The binder in this study covered a patch of helix and loop on a YkgJ family cysteine cluster protein from a Spirochaetota bacterium, a surface that mixes aromatic, aliphatic and charged side chains. All structures and binding changes described here came from computation, not from experiment.

Target sequence: MYISQNYYSLFPQLQKIIQLYEEVEKITNNVKNLFSVNCPHGCGQCCKTASHNIEASIIEMLPLCLYLYEHTNYQLWLDKALDNLCPFYKAETLYNDAGCCAVYEYRPLVCRLFGFSFMKNKYGAIVPVACSTLQNQYTAKKEIVAIHFSNLPHMSSLSMQSMMIDPARSERYPINEAFIKAMEYVILKIRLMHYQSDYNKTA

Starting nanobody (VHH): QVQLVESGGGLVQPGGSLRLSCAASRSILEIYDVGWYRQAPGKERESVASHWVPGTTKYADSVKGRFTISRDNAKNTVYLQMNSLKPEDTAVYYCTTEDFKTYEESWGQGTQVTVSS

Predicted structure:
């Protein structure tokens, strides 16, 4: 990740959420290998879903927002997020032969876990949290789910870990709203740091 | 429509370097992904390098480590630095842009690059 070290001091929760995402990468790769499941090349079904159907928190967006703040014109992304679709999905373009996430390394927790985590349904059965394409792949592997039940990553458990990192910024919103609120939080905190720095120099 | 004009092509010996420039008729800073395509005689156009609005760059495998795309938004200009040139890099090079929201594309007229001893 390309995030400046001074942000780790300004956002003490940043190190912990990045560490969680590193562990989640290992966990989800294990699920992919265990079940032989993966998203089709260029699939963007979850990225094309209306933003109100997917929820995230401010803490989940922190690495993405810091990257966009430092390395991009973040206002363009805020403007695009007013649409009802993910601002970061790139369909097939001049420059790529299939759809992709333009910010893949910085994805919030929900985007990392969807398709590769599990939940209990209302009947107590363990089911994948996934789109129909991936659910069809898991249906062929029901025996593996039953055998490995205790080692499967649960969406609620991992979401709880993110909440414990920053309880004040753990409320869930529709994903584009969560992004907008997270960017506003980042901007405000950085501006307050600069104000305090300037004041201290004159004192 | 964004109008694009390439320059900086020419004849160069193998192992040499060239820098292509692409002037845009309006600001390309905020709303365009930018890139370079090339087309050798008798071959299909291929993407060479691109720079996406979030700051991501992509390169064709054949040019990785040798070519560098950049943009100067104050000058509305896109660059392609081409180092360690090979005869197989001989092509017409096209500057391209794509609106990152609408995918509306624009193409320059192209500039010839010839790598020959």
């Amino acid at each position: 990740m390309y995030i400046s070290q001074n942000y780790y001091s300004l956002f003490p929760q940043l190190q912990k959420i990045i560490q969680l995402y590193e562990e989640v990468e290992k966990i989800t790769n294990n699920v992919k290998n265990l079940f032989s499941v993966n998203c089709p090349h260029g699939c963007g079904q979850c990225c094309k879903t209306a933003s109100h159907n997917i929820e995230a928190s401010i803490i989940e967006m922190l690495p993405l927002c810091l990257y966009l703040y430092e390395h991009t014109n973040y206002q363009l992304w805020l403007d695009k997020a007013l649409d009802n679709l993910c601002p970061f999905y790139k369909a097939e373009t001049l420059y790529n032969d299939a759809g992709c996430c333009a910010v893949y390394e910085y994805r919030p927790l929900v985007c990392r876990l969807f398709g590769f985590s599990f939940m209990k349904n209302k009947y107590g059965a363990i089911v994948p949290v996934a789109c129909s394409t991936l659910q069809n792949q898991y249906t062929a592997k029901k025996e593996i789910v039953a055998i490995h039940f205790s080692n499967l990553p649960h969406m609620s458990s991992l979401s709880m870990q993110s909440m414990m990192i920053d309880p004040a910024r753990s409320e869930r919103y529709p994903i584009n709203e969560a992004f907008i609120k997270a960017m506003e939080y980042v901007i405000l905190k950085i501006r307050l740091m600069h104000y305090q720095s300037d004041y201290n120099k004159t004192a | 429509q964004v109008q694009l004009v390439e320059s900086g092509g020419g004849l160069v010996q193998p192992g040499g370097s060239l820098r292509l420039s692409c002037a845009a008729s309006r600001s390309i800073l905020e709303i365009y992904d930018v890139g370079w395509y090339r087309q050798a005689p008798g071959k299909e156009r291929e993407s060479v390098a691109s720079h996406w609005v979030p700051g991501t760059t992509k390169y064709a495998d054949s040019v990785k480590g040798r070519f560098t795309i950049s943009r100067d938004n104050a000058k509305n200009t896109v660059y392609l630095q081409m180092n360690s040139l090979k005869p197989e890099d001989t092509a017409v090079y096209y500057c391209t842009t794509e609106d990152f929201k609408t995918y509306e594309e624009s193409w320059g007229q192209g500039t010839q690059v010839t790598v020959s001893s």

Residues are numbered sequentially along each chain, not by an antibody scheme. Every edit was made to the nanobody, and each variant was compared with the working design, the best one up to that point. The starting nanobody had no reliably modelled pose, so its contacts could not be assigned.

## Variant 1: G35Q/G55S

Glycines in CDR1 and CDR2 were replaced by glutamine and serine. The pair was predicted to be deleterious and was dropped. The pose remained uncertain, and neither edit could be blamed individually.

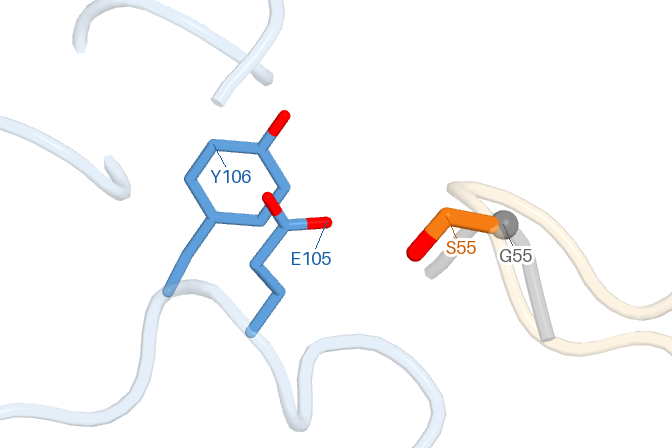
G55S near target E105 and Y106, with the old binder laid onto the new pose; close-ups show the old side chain gray, the new one orange and target residues blue. In every panel, a dashed line is a polar contact in that particular model; the text follows the consensus of the predictions, so the two can differ.

## Variant 2: F100L

In CDR3, an aromatic ring gave way to a smaller, branched hydrocarbon. This variant was predicted to bind more weakly, and phenylalanine stayed. Without a dependable pose, no contact could account for the loss.

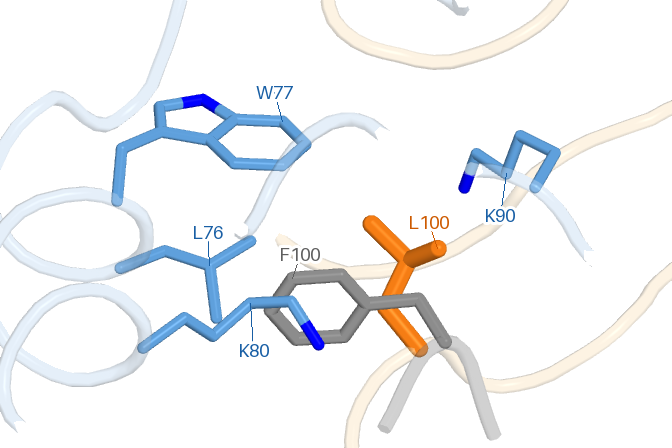
F100L with target L76, W77, K80 and K90.

## Variant 3: K101I

The next CDR3 residue traded its positive charge for a hydrophobic side chain. The prediction was deleterious, and the binder's placement was still unresolved.

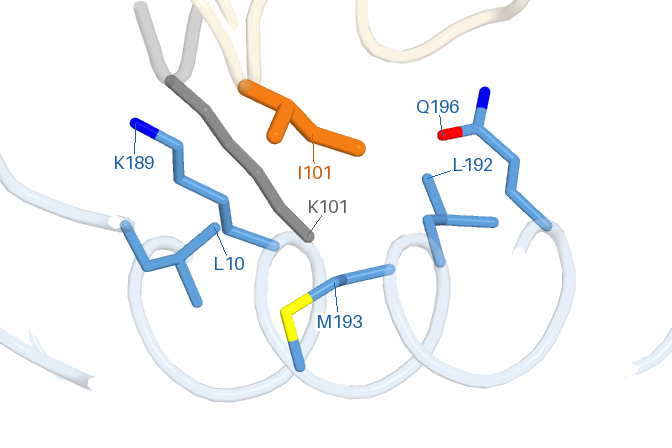
K101I with target L10, K189, L192, M193 and Q196, the old binder laid onto the new pose.

## Variant 4: K101R

The same lysine became arginine, which kept the charge but spread it over a flat guanidinium group. Weaker binding was predicted, again without a trustworthy pose. Charge alone apparently did not reproduce lysine, which was retained.

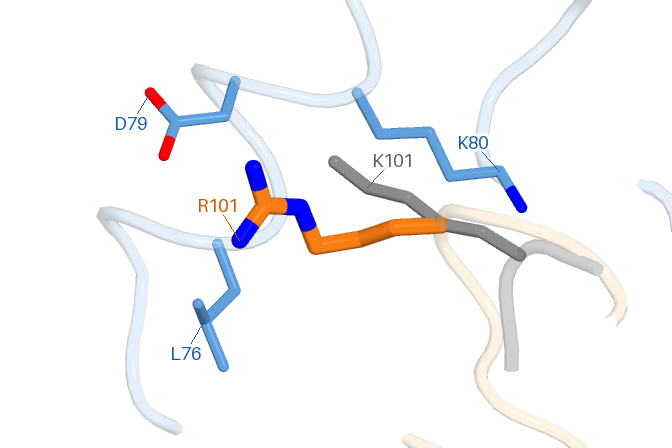
K101R with target L76, D79 and K80.

## Variant 5: D33N

A CDR1 aspartate became its uncharged amide. The edit was predicted to be deleterious and was discarded. No pose emerged, but the similar shapes of the two residues suggested that the charge mattered.

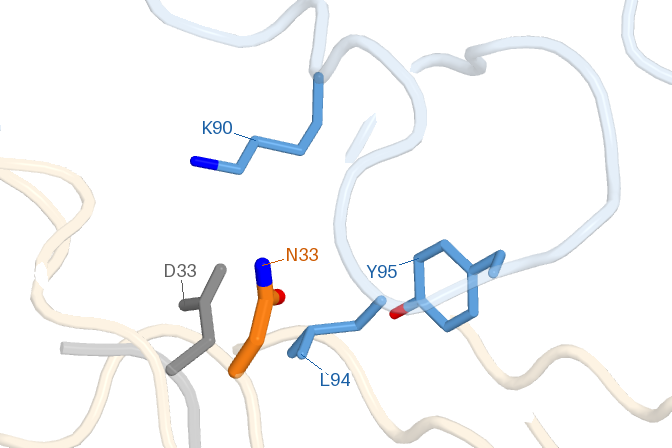
D33N with target K90, L94 and Y95.

## Variant 6: V34I

The neighboring CDR1 valine grew by a methylene group. Binding was predicted to weaken, for reasons the unsettled pose could not reveal, and the starting sequence remained the working design.

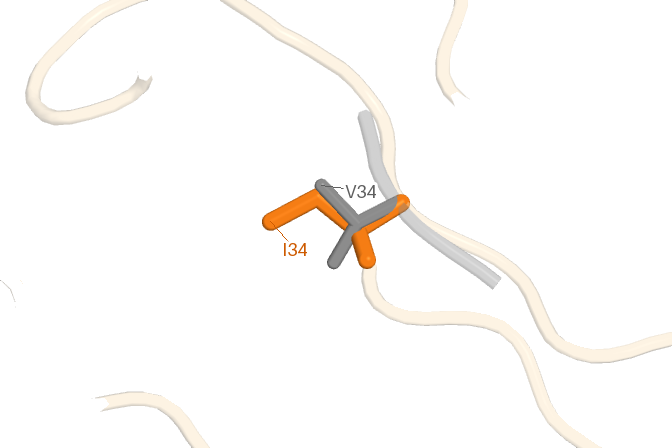
V34I, with the old binder laid onto the new pose and no target residue close enough to draw.

## Variant 7: I28N

A hydrophobic residue early in CDR1 was made polar. This edit was predicted to be beneficial and entered the working design. The binder now took a defined pose, yet its N28 made no consistent contact with the target. The effect was presumably indirect, perhaps through the conformation of CDR1.

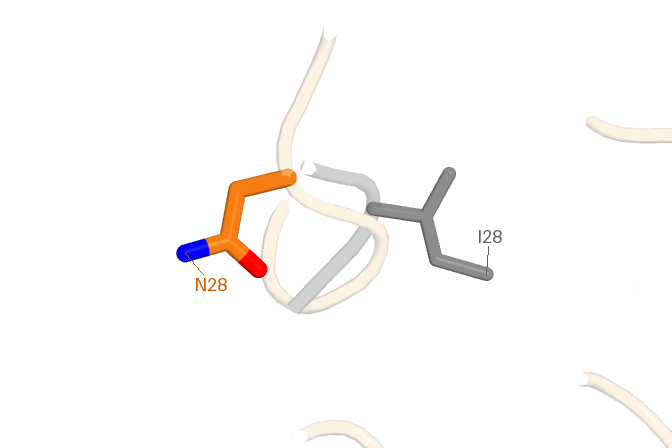
I28N, with no target residue close enough to draw.

## Variant 8: P54A/E105L

Binder P54, in CDR2, had packed against target W77 and A102 and made a backbone hydrogen bond to Y67. Binder E105, in CDR3, had rested on target L94. The variant was predicted to bind more tightly, and both edits were carried forward.

The new residues kept the same partners. Elsewhere, binder E98 gained a salt bridge to target K90 and a hydrogen bond to T93, while binder K58 lost its hydrogen bond to target N96. Leucine may have suited the nonpolar L94 better, and alanine may have relaxed CDR2, but this variant could not separate the two.

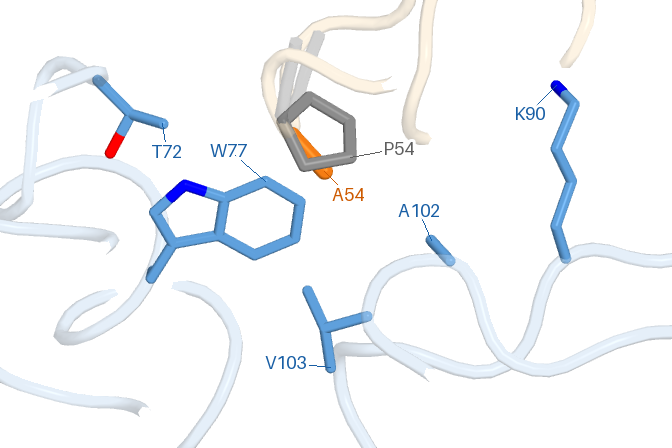
P54A with target T72, W77, K90, A102 and V103.

## Variant 9: F100D

Binder F100 had lain against target L76, W77 and K80, with a backbone hydrogen bond to K80. Aspartate was predicted to be strongly deleterious, and the pose became unreliable. Despite the nearby lysine, this site seemed to need a broad nonpolar face, consistent with the earlier result for leucine.

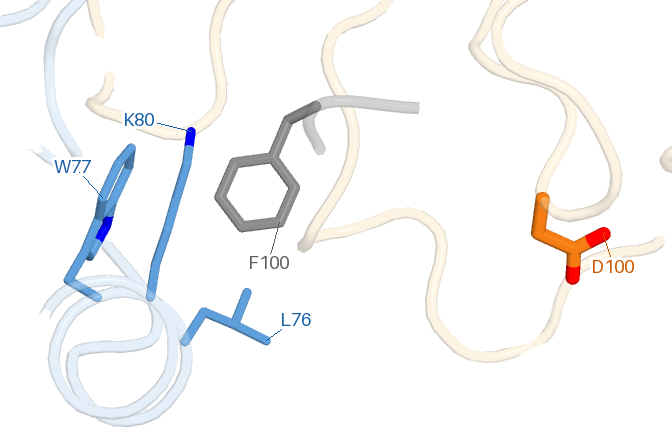
F100D with target L76, W77 and K80, the variant laid onto the earlier design's pose.

## Variant 10: W52V

The CDR2 tryptophan had spanned target K90, N96, C100 and A102. With valine, predicted binding was much weaker, and no firm pose remained. So small a side chain probably could not cover the same surface, and tryptophan was kept.

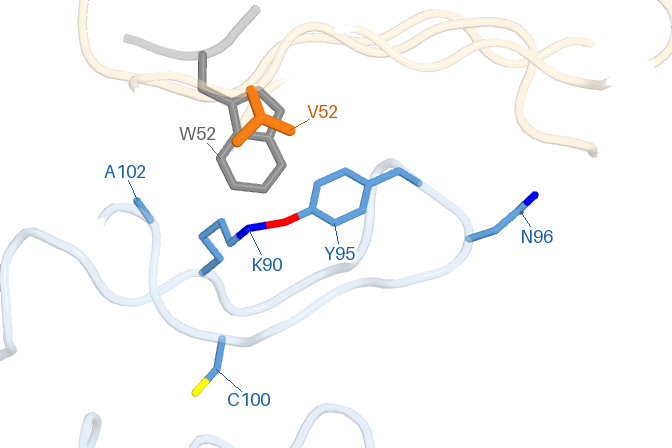
W52V with target K90, Y95, N96, C100 and A102.

## Variant 11: T96I

Binder T96, in CDR3, had packed on target L94 and Y95 and hydrogen-bonded to Y95 through both backbone and side chain. The edit was predicted to be neutral and was not adopted.

Isoleucine touched only L94. Hydrogen bonds from binder G35, T56 and E98 to target Y95, A102 and T93, respectively, also disappeared. Better nonpolar burial may have compensated, though the contacts did not explain the even outcome.

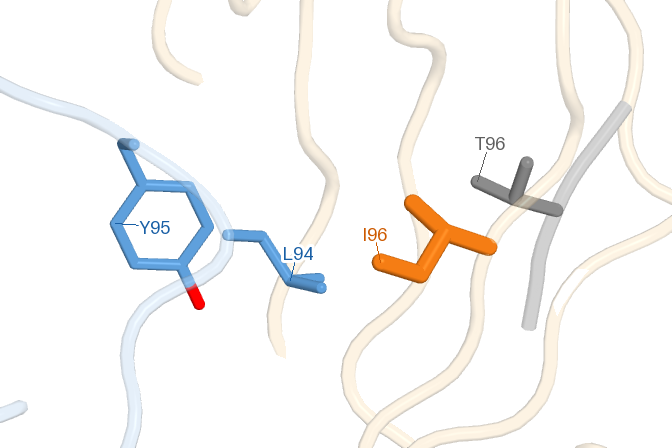
T96I with target L94 and Y95.

## Variant 12: I31W

Binder I31, in CDR1, had leaned on target L76. The tryptophan variant was predicted to bind more weakly and was set aside. It still reached L76, but binder E98 lost its hydrogen bond to target T93. The rigid ring found no new partner and may have shifted the binder slightly.

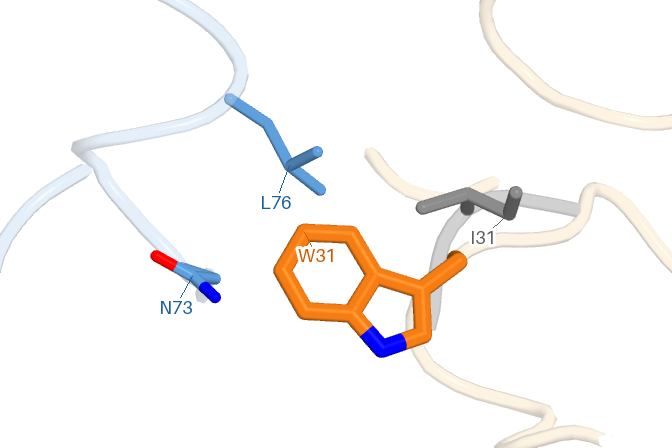
I31W with target N73 and L76.

## Variant 13: V34M/E98F

Binder V34 had only grazed target Y95, whereas E98 had formed a salt bridge with K90, hydrogen-bonded to T93 and packed on T93 and Y95. Together the edits were predicted to be highly deleterious, and the binder could no longer be placed with confidence. Losing the charge pair was a plausible cause, but methionine may have contributed, since a larger residue at position 34 had already fared worse.

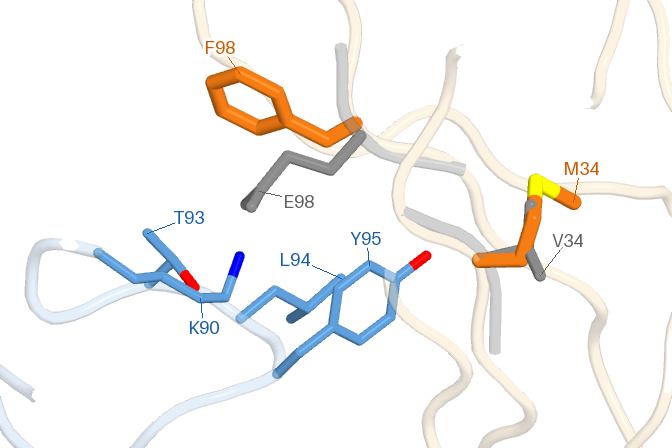
V34M/E98F with target K90, T93, L94 and Y95, the variant laid onto the earlier design's pose.

## Variant 14: T96Y/Y103Q

Binder T96 had engaged target L94 and Y95. Binder Y103, also in CDR3, had covered target A91 and T93 and hydrogen-bonded to the A91 backbone. The prediction was for weaker binding, so neither edit was kept.

Y96 held no lasting contact, and Q103 merely brushed A91. Binder G35 and S50 also lost hold of target Y95. Crowding at position 96, loss of the ring at 103, or both could have been responsible.

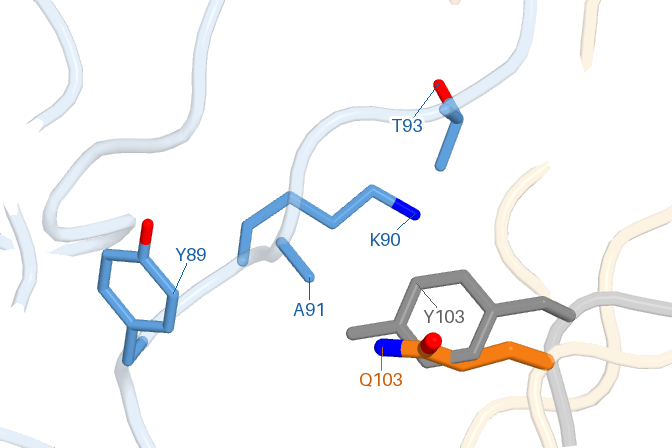
Y103Q with target Y89, K90, A91 and T93.

## Variant 15: D33T

Binder D33 had formed a salt bridge with target K90, packed on Y95 and made a backbone hydrogen bond to it. Threonine was predicted to weaken binding sharply, and the defined pose was lost. Like asparagine before it, threonine lacked the negative charge, which suggested that pairing with K90 was important.

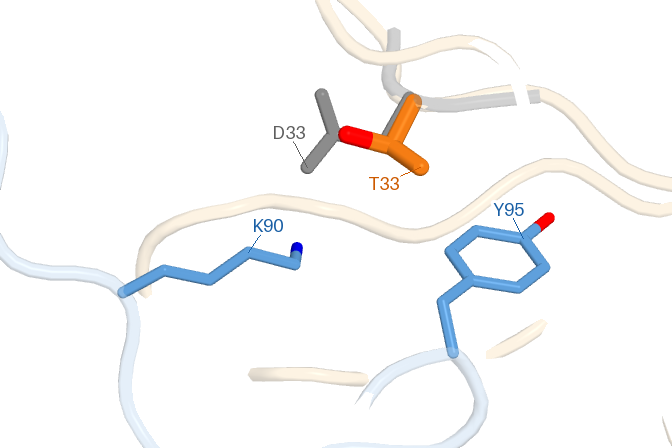
D33T with target K90 and Y95, the variant laid onto the earlier design's pose.

## Variant 16: I31R

The isoleucine resting on target L76 was exchanged for arginine. Tighter binding was predicted, and R31 joined the working design. It still packed on L76, while binder K101 gained a salt bridge to target D83. Unlike tryptophan, a flexible chain could perhaps lie along the leucine with its tip in solvent, although how it promoted the new bridge was unclear.

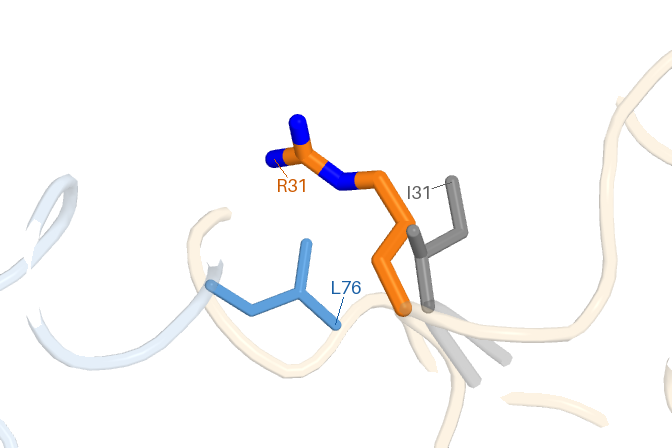
I31R with target L76.

## Variant 17: Y103I

Binder Y103 had by then hydrogen-bonded to the backbone of target Y89 and A91 while packing on A91 and T93. The edit was predicted to be deleterious and was rejected. Isoleucine made no stable contact, and the bridge from binder K101 to target D83 vanished. As the glutamine variant had hinted, the site probably needed tyrosine's reach, ring and hydroxyl together.

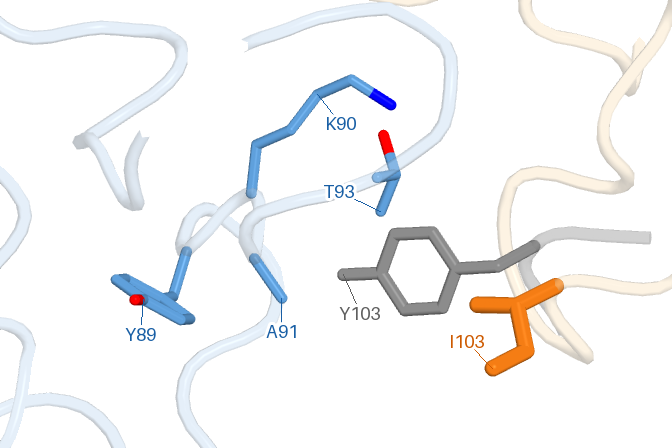
Y103I with target Y89, K90, A91 and T93.

## Variant 18: A54P

Binder A54 had packed on target W77 and A102, with a backbone hydrogen bond to Y67. Restoring proline was predicted to be severely deleterious and left the pose in doubt. This isolated a preference for alanine, perhaps because proline constrained CDR2. Proline had made the same contacts earlier, however, so the size of the penalty may have depended on the other edits.

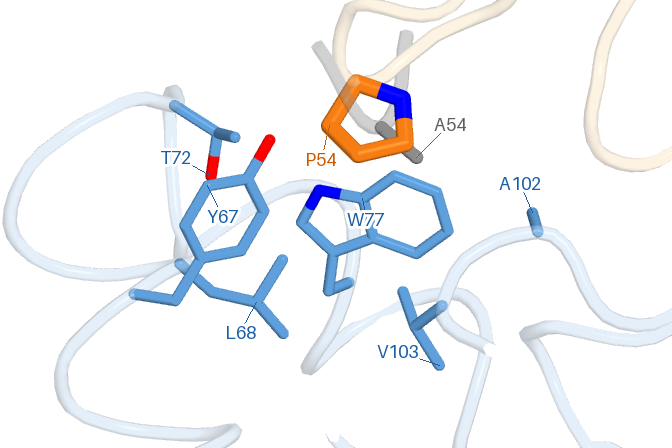
A54P with target Y67, L68, T72, W77, A102 and V103.

## The final design and what the target favors

The best design was variant 16, which carried I28N/I31R/P54A/E105L. It was predicted to bind far more tightly than the starting nanobody, through an interface modelled with moderate confidence.

Final sequence: QVQLVESGGGLVQPGGSLRLSCAASRSNLERYDVGWYRQAPGKERESVASHWVAGTTKYADSVKGRFTISRDNAKNTVYLQMNSLKPEDTAVYYCTTEDFKTYELSWGQGTQVTVSS

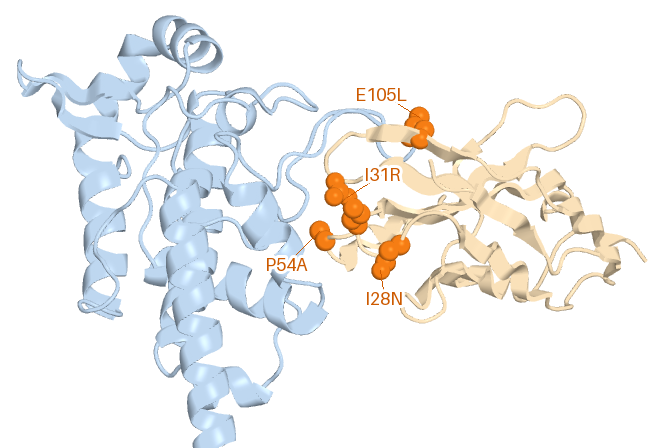
The final complex, with the target pale blue, the binder pale orange and side chains that differ from the start as orange spheres.

The predictions favored a binder gathered around the target loop from Y89 to N96. Target Y95 took backbone hydrogen bonds from binder G35, T96 and T97, and target L94 was covered by binder Y37, T96, L105 and W107. Acidic residues at binder positions 33 and 98 paired with target K90, with the clearer evidence at 33, and binder K101 met target D83.

Aromatic side chains were favored at binder W52, across target K90, N96, C100 and A102; at F100, against the helical L76, W77 and K80; and at Y103, whose hydroxyl could reach the target backbone. The predictions also preferred alanine at binder position 54, flexible arginine at 31 and, away from the interface, asparagine at 28.

They argued against shrinking those aromatics, neutralizing D33, replacing K101, or placing proline at 54 or tryptophan at 31. Enlarging V34 also appeared unfavorable, and position 96 tolerated isoleucine without gain.